# A nanobody against a STAS/SEC14 domain

A tryptophan on a strand is the most distinctive residue of this site, which also takes in a loop histidine and a largely nonpolar stretch of helix. The target is a STAS/SEC14 domain-containing protein from Alphaproteobacteria, and the binder is a 115-residue nanobody. All structures and binding outcomes here are computed predictions, not measurements.

Target sequence: MPMRWTISHDERLVLATAEGPLGLLEIEAYFDALIVAGAQPYAKLFDGRSMDVRLTDDDVMAVGARMSAYVKDQQWTGGPAAFVVTTRANREFVKRFINLTASPRQAKIFQTLDEARAWLDEQKS

Starting nanobody: QLQLVESGGGLVQAGGSMRLSCAASRNVPIDSWGWHRQAPGKQRELVAKINDGSPGYADSVKGRFTISRDNTKNTVYLQMNSLKVEDTAVYYCAAVLAENSSLYWGQGTQVTVSS

Structure prediction before any mutation:
């Protein structure tokens, strides 16, 4: 599975890892799991250091439209999202993804898991 | 391997009621259940979800549909009342496992609402 995740209700935290080819079906499955579990407002740590993004411009627009529909229904209430990516291509993709999804949540890009975790800890009240 | 088996679909007249069931093939802890539907030519959409907290519903079904779960039977239910022709779709159950957060889907059951 090119994308895996764990949802912790106790910590209100989602840990996700993407390795290898990442397409629309994998991203939609991830969002569907978060929606079913009610984890949309949780903190999210996404480790994408080994991902190979295979999304078209149409795929990114479809994801954005789906996320906007969930926000409209009050089923998406966004929590802080940390993305761990190291290649220039993946950093540029994540920047575009954040901009196109119209999420009200905070989102930030990091090169290491430790930095991402430290930042997420700072977002707790 | 976990399988989810839906039952209870079929044909119903507008204004009628129907109850869907979905059972997991193994006795494993389920974190969360969902019901989704897909009408012809449309994208699959969330209808209802339930975990240990309050259930959630799509605006289009609030007040008409009720999701419930029976953890002793590893089963989720969808009670559908005041059915409308636009409720016609294939209904899928979804489950997120407690242990590893994996998402599983049923194969779907057809619900057809005739006028």
């Amino acid at each position: 599975m090119p994308m895996r995740w764990t949802i912790s209700h106790d910590e209100r935290l989602v840990l996700a890892t993407a390795e290898g080819p990442l397409g629309l079906l994998e991203i939609e499955a991830y969002f569907d799991a978060l929606i079913v579990a009610g984890a949309q407002p949780y903190a999210k740590l996404f480790d994408g250091r080994s991902m190979d993004v295979r999304l078209t411009d149409d795929d990114v627009m479809a994801v954005g439209a789906r996320m906007s529909a969930y926000v409209k229904d009050q089923q998406w209430t966004g929590g802080p999202a940390a993305f761990v990516v190291t290649t220039r291509a993946n950093r540029e993709f994540v920047k575009r993804f954040i901009n196109l999804t119209a999420s009200p949540r905070q989102a930030k890009i990091f090169q290491t898991l430790d930095e991402a975790r430290a930042w997420l800890d700072e977002q707790k009240s | 391997q976990l399988q989810l088996v839906e039952s209870g679909g079929g044909l119903v007249q507008a204004g009628g009621s129907m109850r869907l069931s979905c059972a997991a093939s193994r006795n494993v802890p389920i974190d969360s259940w969902g019901w989704h539907r897909q009408a012809p030519g449309k994208q699959r959409e969330l209808v209802a979800k339930i975990n240990d907290g309050s259930p959630g519903y799509a605006d289009s079904v609030k007040g008409r549909f009720t999701i419930s779960r029976d953890n002793t039977k590893n089963t989720v239910y969808l009670q559908m009342n005041s059915l409308k022709v636009e409720d016609t779709a294939v209904y899928y159950c979804a489950a997120v496992l407690a242990e590893n957060s994996s998402l599983y889907w049923g194969q779907g059951t057809q619900v057809t609402v005739s006028s």

Numbering is sequential along each chain, not by an antibody scheme. Every edit is made to the running best nanobody, initially the starting design.

## The target's strand, loops and helix

Q: In CDR3, binder Ser101 lies against target Trp5, Thr6 and Ile7, hydrogen bonding to Trp5 through its own backbone and to the backbone of Ile7. Does S101P leave the target bound more firmly?

A: No, far less firmly in the prediction, and no reliable pose emerges. Proline lacks a backbone NH and restricts the chain, which probably disrupts pairing with the strand.

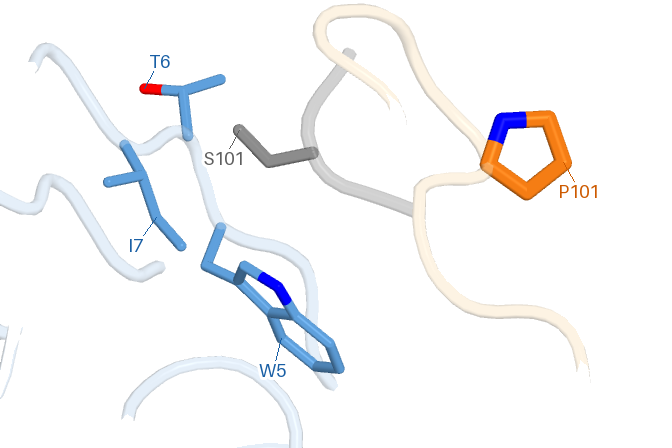
S101P laid onto the earlier pose, with the old side chain gray, the new one orange, and target Trp5, Thr6 and Ile7 blue. Dashes in these pictures mark polar contacts in a single prediction; the discussion ignores those that don't recur across predictions.

Q: In CDR1, binder Asp31 hydrogen bonds to target His9. What does D31S do to the interaction?

A: It loosens the predicted interaction. Serine makes no lasting contact, perhaps because it is too short to replace the carboxylate.

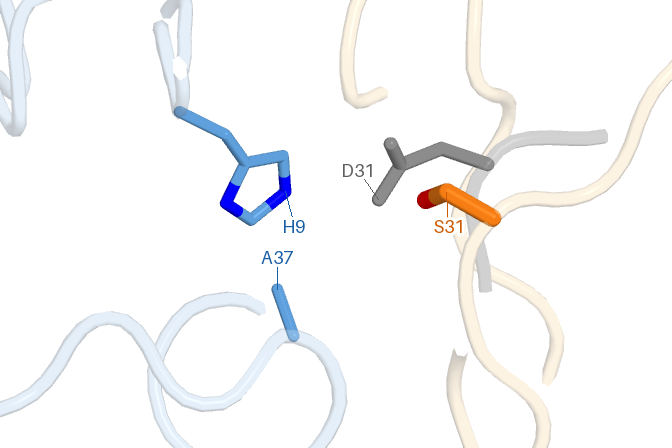
D31S with target His9 and Ala37.

Q: In CDR2, binder Asn51 grazes target Ala37. What does N51Q do to affinity?

A: It sharply reduces predicted affinity, leaving the placement uncertain. So slight an original contact does not explain the loss.

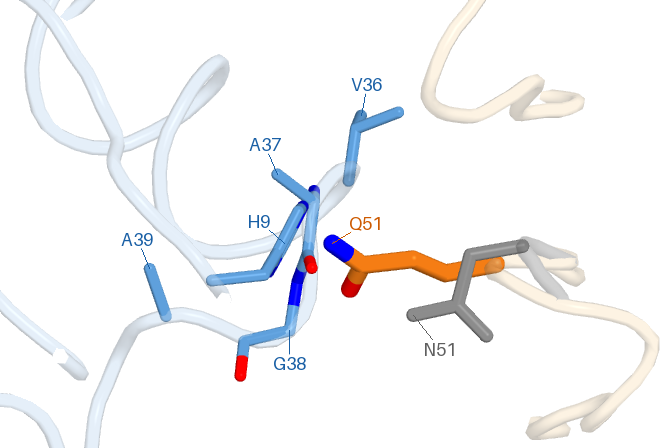
N51Q laid onto the earlier pose, with target His9 and Val36 through Ala39.

Q: Binder Lys49, in CDR2, hydrogen bonds to the backbone of target Ile35. Does K49Y give a firmer hold?

A: No, the modelled hold is much weaker, with no dependable pose. Lysine's flexible amine suits a backbone carbonyl, and a rigid ring probably cannot reach it the same way.

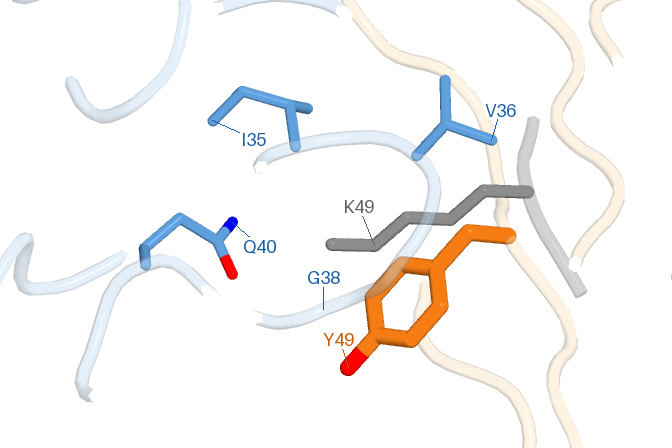
K49Y with target Ile35, Val36, Gly38 and Gln40.

## CDR1 and CDR2 at the helix end

Q: Binder Ser32 rests on target Val36 and Ala37. How does S32A affect the interaction?

A: It tightens the predicted interaction, and S32A joins the running best. Alanine keeps the same partners, while binder Asp59 gains contact with target Asp73. Dropping the hydroxyl likely suits this nonpolar patch.

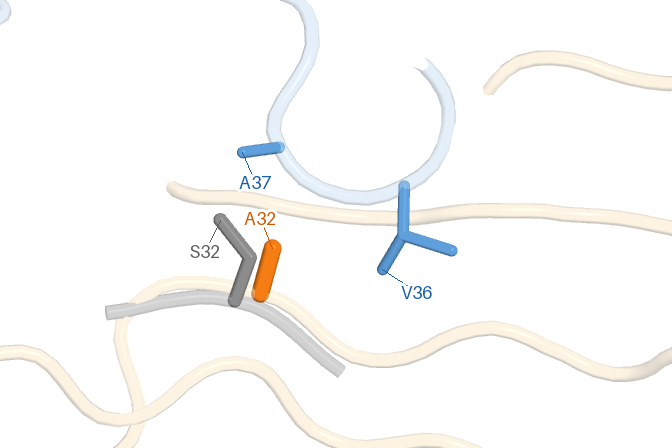
S32A with target Val36 and Ala37.

Q: Binder Asp31 now leans on target His9 as well as hydrogen bonding to it. What does D31T do to affinity?

A: Computed affinity falls steeply, and the complex has no trustworthy arrangement. Like serine, threonine offers a hydroxyl, apparently a poor substitute for the carboxylate.

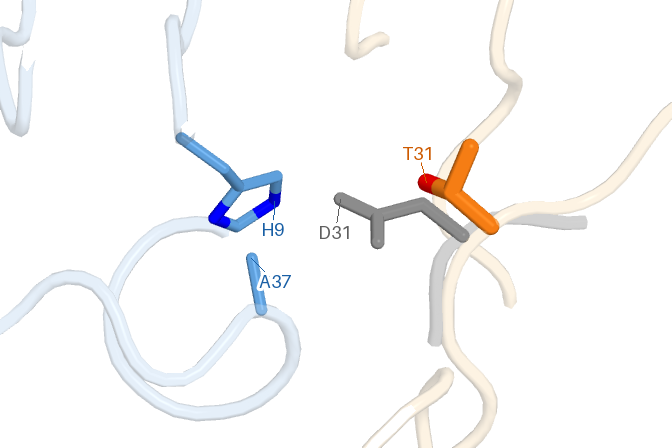
D31T with target His9 and Ala37.

Q: In the running best, binder Asn51 hydrogen bonds to the backbone of target Ala37. Is the target held more firmly after N51R?

A: Yes, more firmly by prediction, so N51R is carried forward. Arginine trades that bond for packing against target His9, which binder Asp31 ceases to lean on. Its reach may supply a contact that asparagine and glutamine cannot.

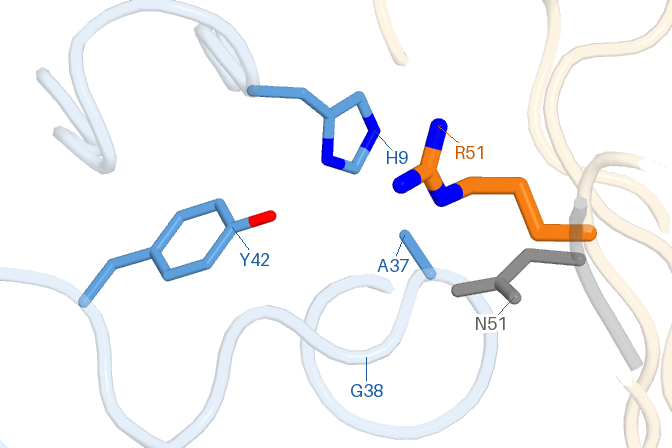
N51R with target His9, Ala37, Gly38 and Tyr42.

## The CDR3 and CDR2 surfaces

Q: Binder Ala94, in CDR3, only brushes target Val36. What does A94D do to the interaction?

A: It greatly loosens the modelled interaction, and no convincing pose is found. A charge may be costly to shield from water beside valine, or may disturb the nanobody itself.

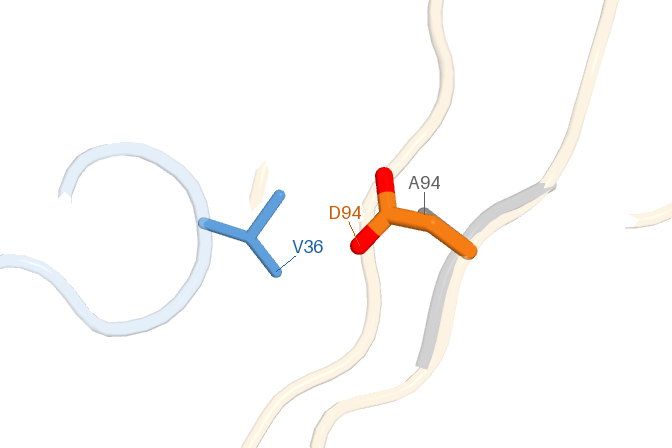
A94D laid onto the earlier pose, with target Val36.

Q: Binder Leu103, in CDR3, sits against target Ala29, Asp32 and Ala33. How does L103H affect affinity?

A: It reduces predicted affinity severely, with the docking unresolved. A flat, polar ring probably fits this helix face less well than leucine.

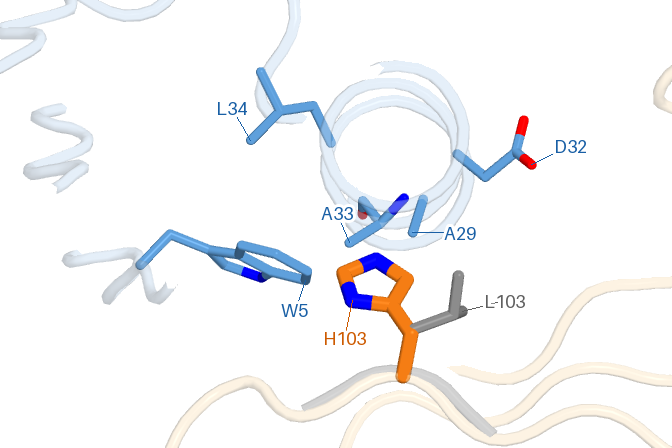
L103H laid onto the earlier pose, with target Trp5, Ala29, Asp32 and Ala33.

Q: Binder Arg51 lies against target His9. Does R51S bind the target more firmly?

A: No, less firmly as modelled. Serine finds no consistent partner, although binder Asp31 leans on His9 again and the backbone of binder Tyr57 hydrogen bonds to target Gln74. This again suggests that reach matters.

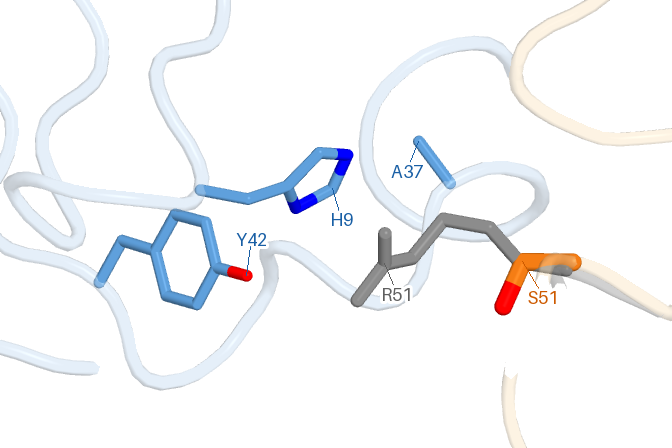
R51S with target His9, Ala37 and Tyr42.

Q: Binder Leu103 covers target Ala29, Asp32 and Ala33. What does L103T do to the interaction?

A: The computed interaction is far looser and yields no reliable geometry. Threonine is shorter and more polar, so it likely sacrifices hydrophobic packing.

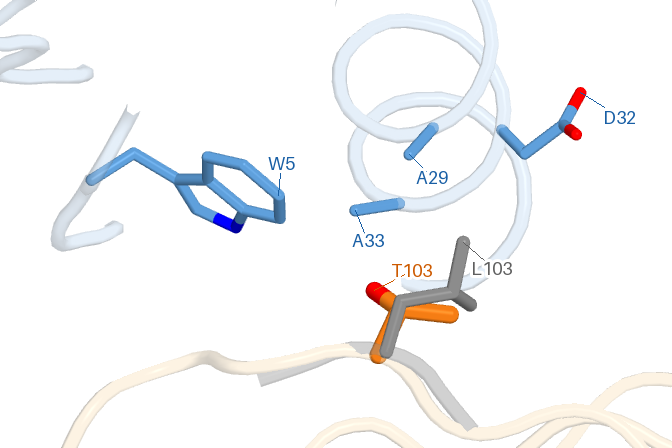
L103T with target Trp5, Ala29, Asp32 and Ala33.

Q: Binder Ser101 runs along target Trp5, Thr6 and Ile7, hydrogen bonded to that strand. What does S101L do to affinity?

A: Predicted affinity drops greatly, and the pose becomes uncertain. Unlike proline, leucine retains the backbone NH, so serine's small size or hydroxyl probably matters too.

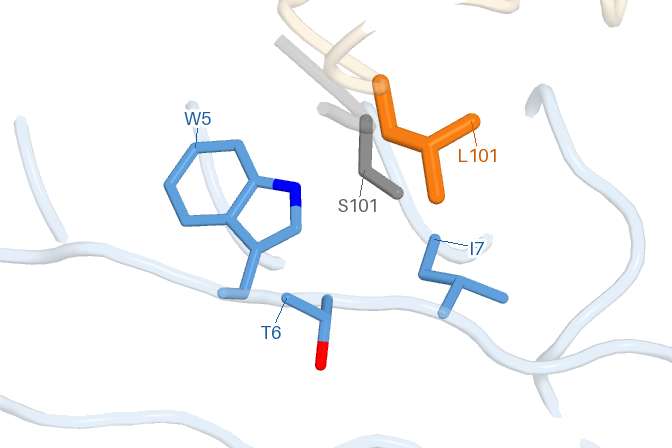
S101L with target Trp5, Thr6 and Ile7.

## The rim and the target's histidine

Q: Binder Pro29, in CDR1, has no regular contact with the target. Does P29D make binding firmer?

A: No, predicted binding is about as firm, and the running best keeps proline. Aspartate also stays clear of the target. Binder Arg51 gains a hydrogen bond to target His9, without evident benefit.

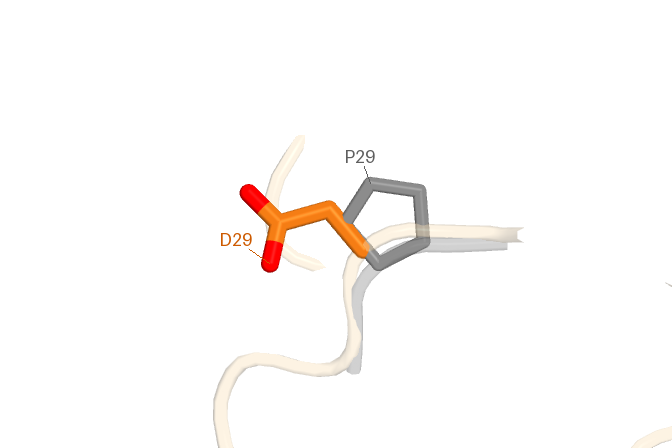
P29D, with no target residue close enough to draw.

Q: Binder Asn100, in CDR3, skims target Trp5. How does N100D affect the interaction?

A: The modelled interaction holds about steady, and the edit is not kept. Aspartate skims Trp5 too, probably too lightly for its charge to matter.

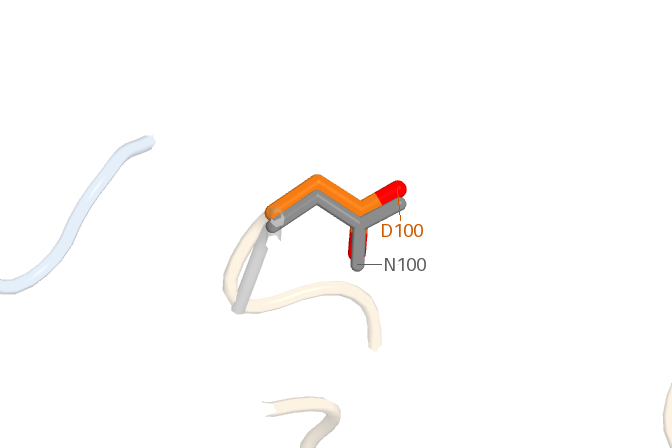
N100D, with no target residue close enough to draw.

Q: Binder Asp31 hydrogen bonds to target His9. What does D31H do to affinity?

A: It cuts expected affinity sharply, leaving no credible placement. Histidine can hydrogen bond, but presumably lacks the charge or shape this spot prefers.

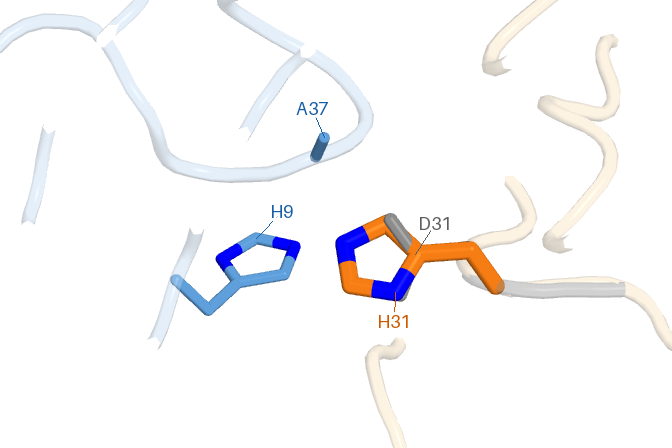
D31H laid onto the earlier pose, with target His9 and Ala37.

Q: Does D31L, replacing that same partner of target His9, leave the target bound more firmly?

A: No, far less firmly in the prediction. Leucine touches His9 but cannot hydrogen bond through its side chain, a likely cause of the loss. Binder Arg51 gains hydrogen bonds to target His9 and Tyr42, while binder Asp59 loses its backbone bond to target Asp73. New contacts need not mean a better design.

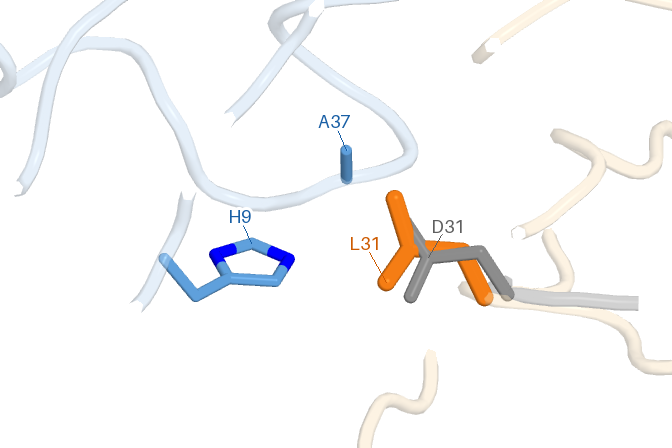
D31L with target His9 and Ala37.

## CDR3 between helix and strand

Q: Binder Leu103 meets target Ala29, Asp32 and Ala33. What does L103V do to the interaction?

A: It loosens the predicted interaction, though less than histidine or threonine does. Valine keeps Ala29 and Ala33 but misses Asp32. Binder Ser101 also loses packing against target Trp5 and Thr6, and binder Asp59 its backbone bond to target Asp73. Nonpolar character seems to help, but so does length.

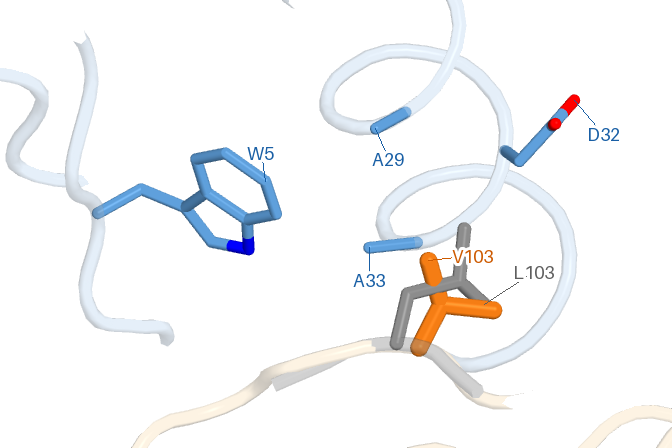
L103V with target Trp5, Ala29, Asp32 and Ala33.

Q: Binder Ser102 makes no sustained contact with the target. What does S102R do to affinity?

A: It raises predicted affinity, and S102R enters the running best. Arginine lies against target Met1 and Trp5 and hydrogen bonds to the backbone of target Met3, probably because its long chain spans a gap serine cannot. Elsewhere, binder Asp31 regains packing with target His9, binder Leu103 exchanges target Ala29 for Val36, and binder Leu46 leaves target Ile35.

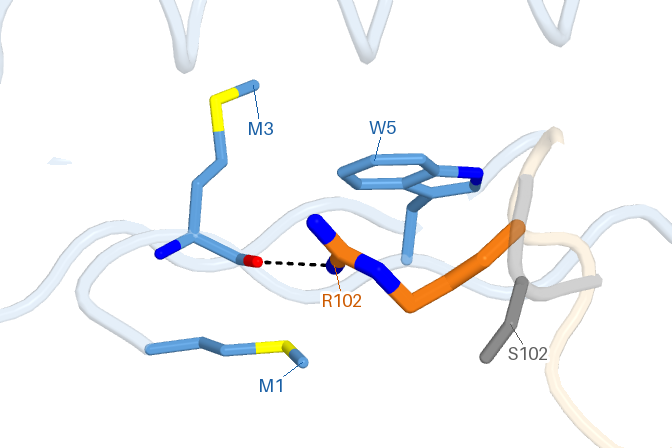
S102R with target Met1, Met3 and Trp5.

## The whole interface

The overall best design carries S32A, N51R and S102R. It is predicted to bind far better than the start, with a confidently modelled interface.

Final nanobody: QLQLVESGGGLVQAGGSMRLSCAASRNVPIDAWGWHRQAPGKQRELVAKIRDGSPGYADSVKGRFTISRDNTKNTVYLQMNSLKVEDTAVYYCAAVLAENSRLYWGQGTQVTVSS

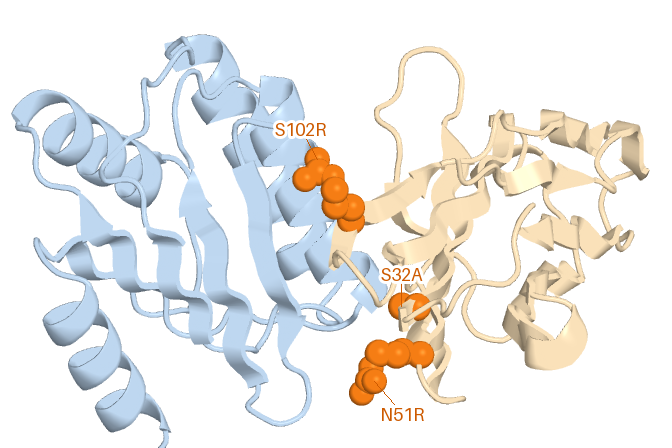
The final complex, with the target pale blue, the binder pale orange, and side chains that differ from the start as orange spheres.

Along the target's strand, the predictions favor a small, hydrogen-bonding serine at binder position 101 and a long arginine at 102. Around target His9, they favor aspartate at binder position 31 over every replacement tried, with arginine at 51.

On the target's helix, they favor nonpolar binder residues, a small Ala32 and a longer Leu103, with Lys49 reaching the target backbone. Binder Val96 and Trp105 also meet this helix, and binder Leu46 and Asp59 meet target Tyr70 and Asp73 respectively, the latter despite like charges. These positions remain untested.

The predictions argue against proline or bulk at binder position 101, tyrosine at 49, glutamine or serine at 51, an acid at 94, and polar or shorter side chains at 103. Acids at binder positions 29 and 100 bring no clear computed gain.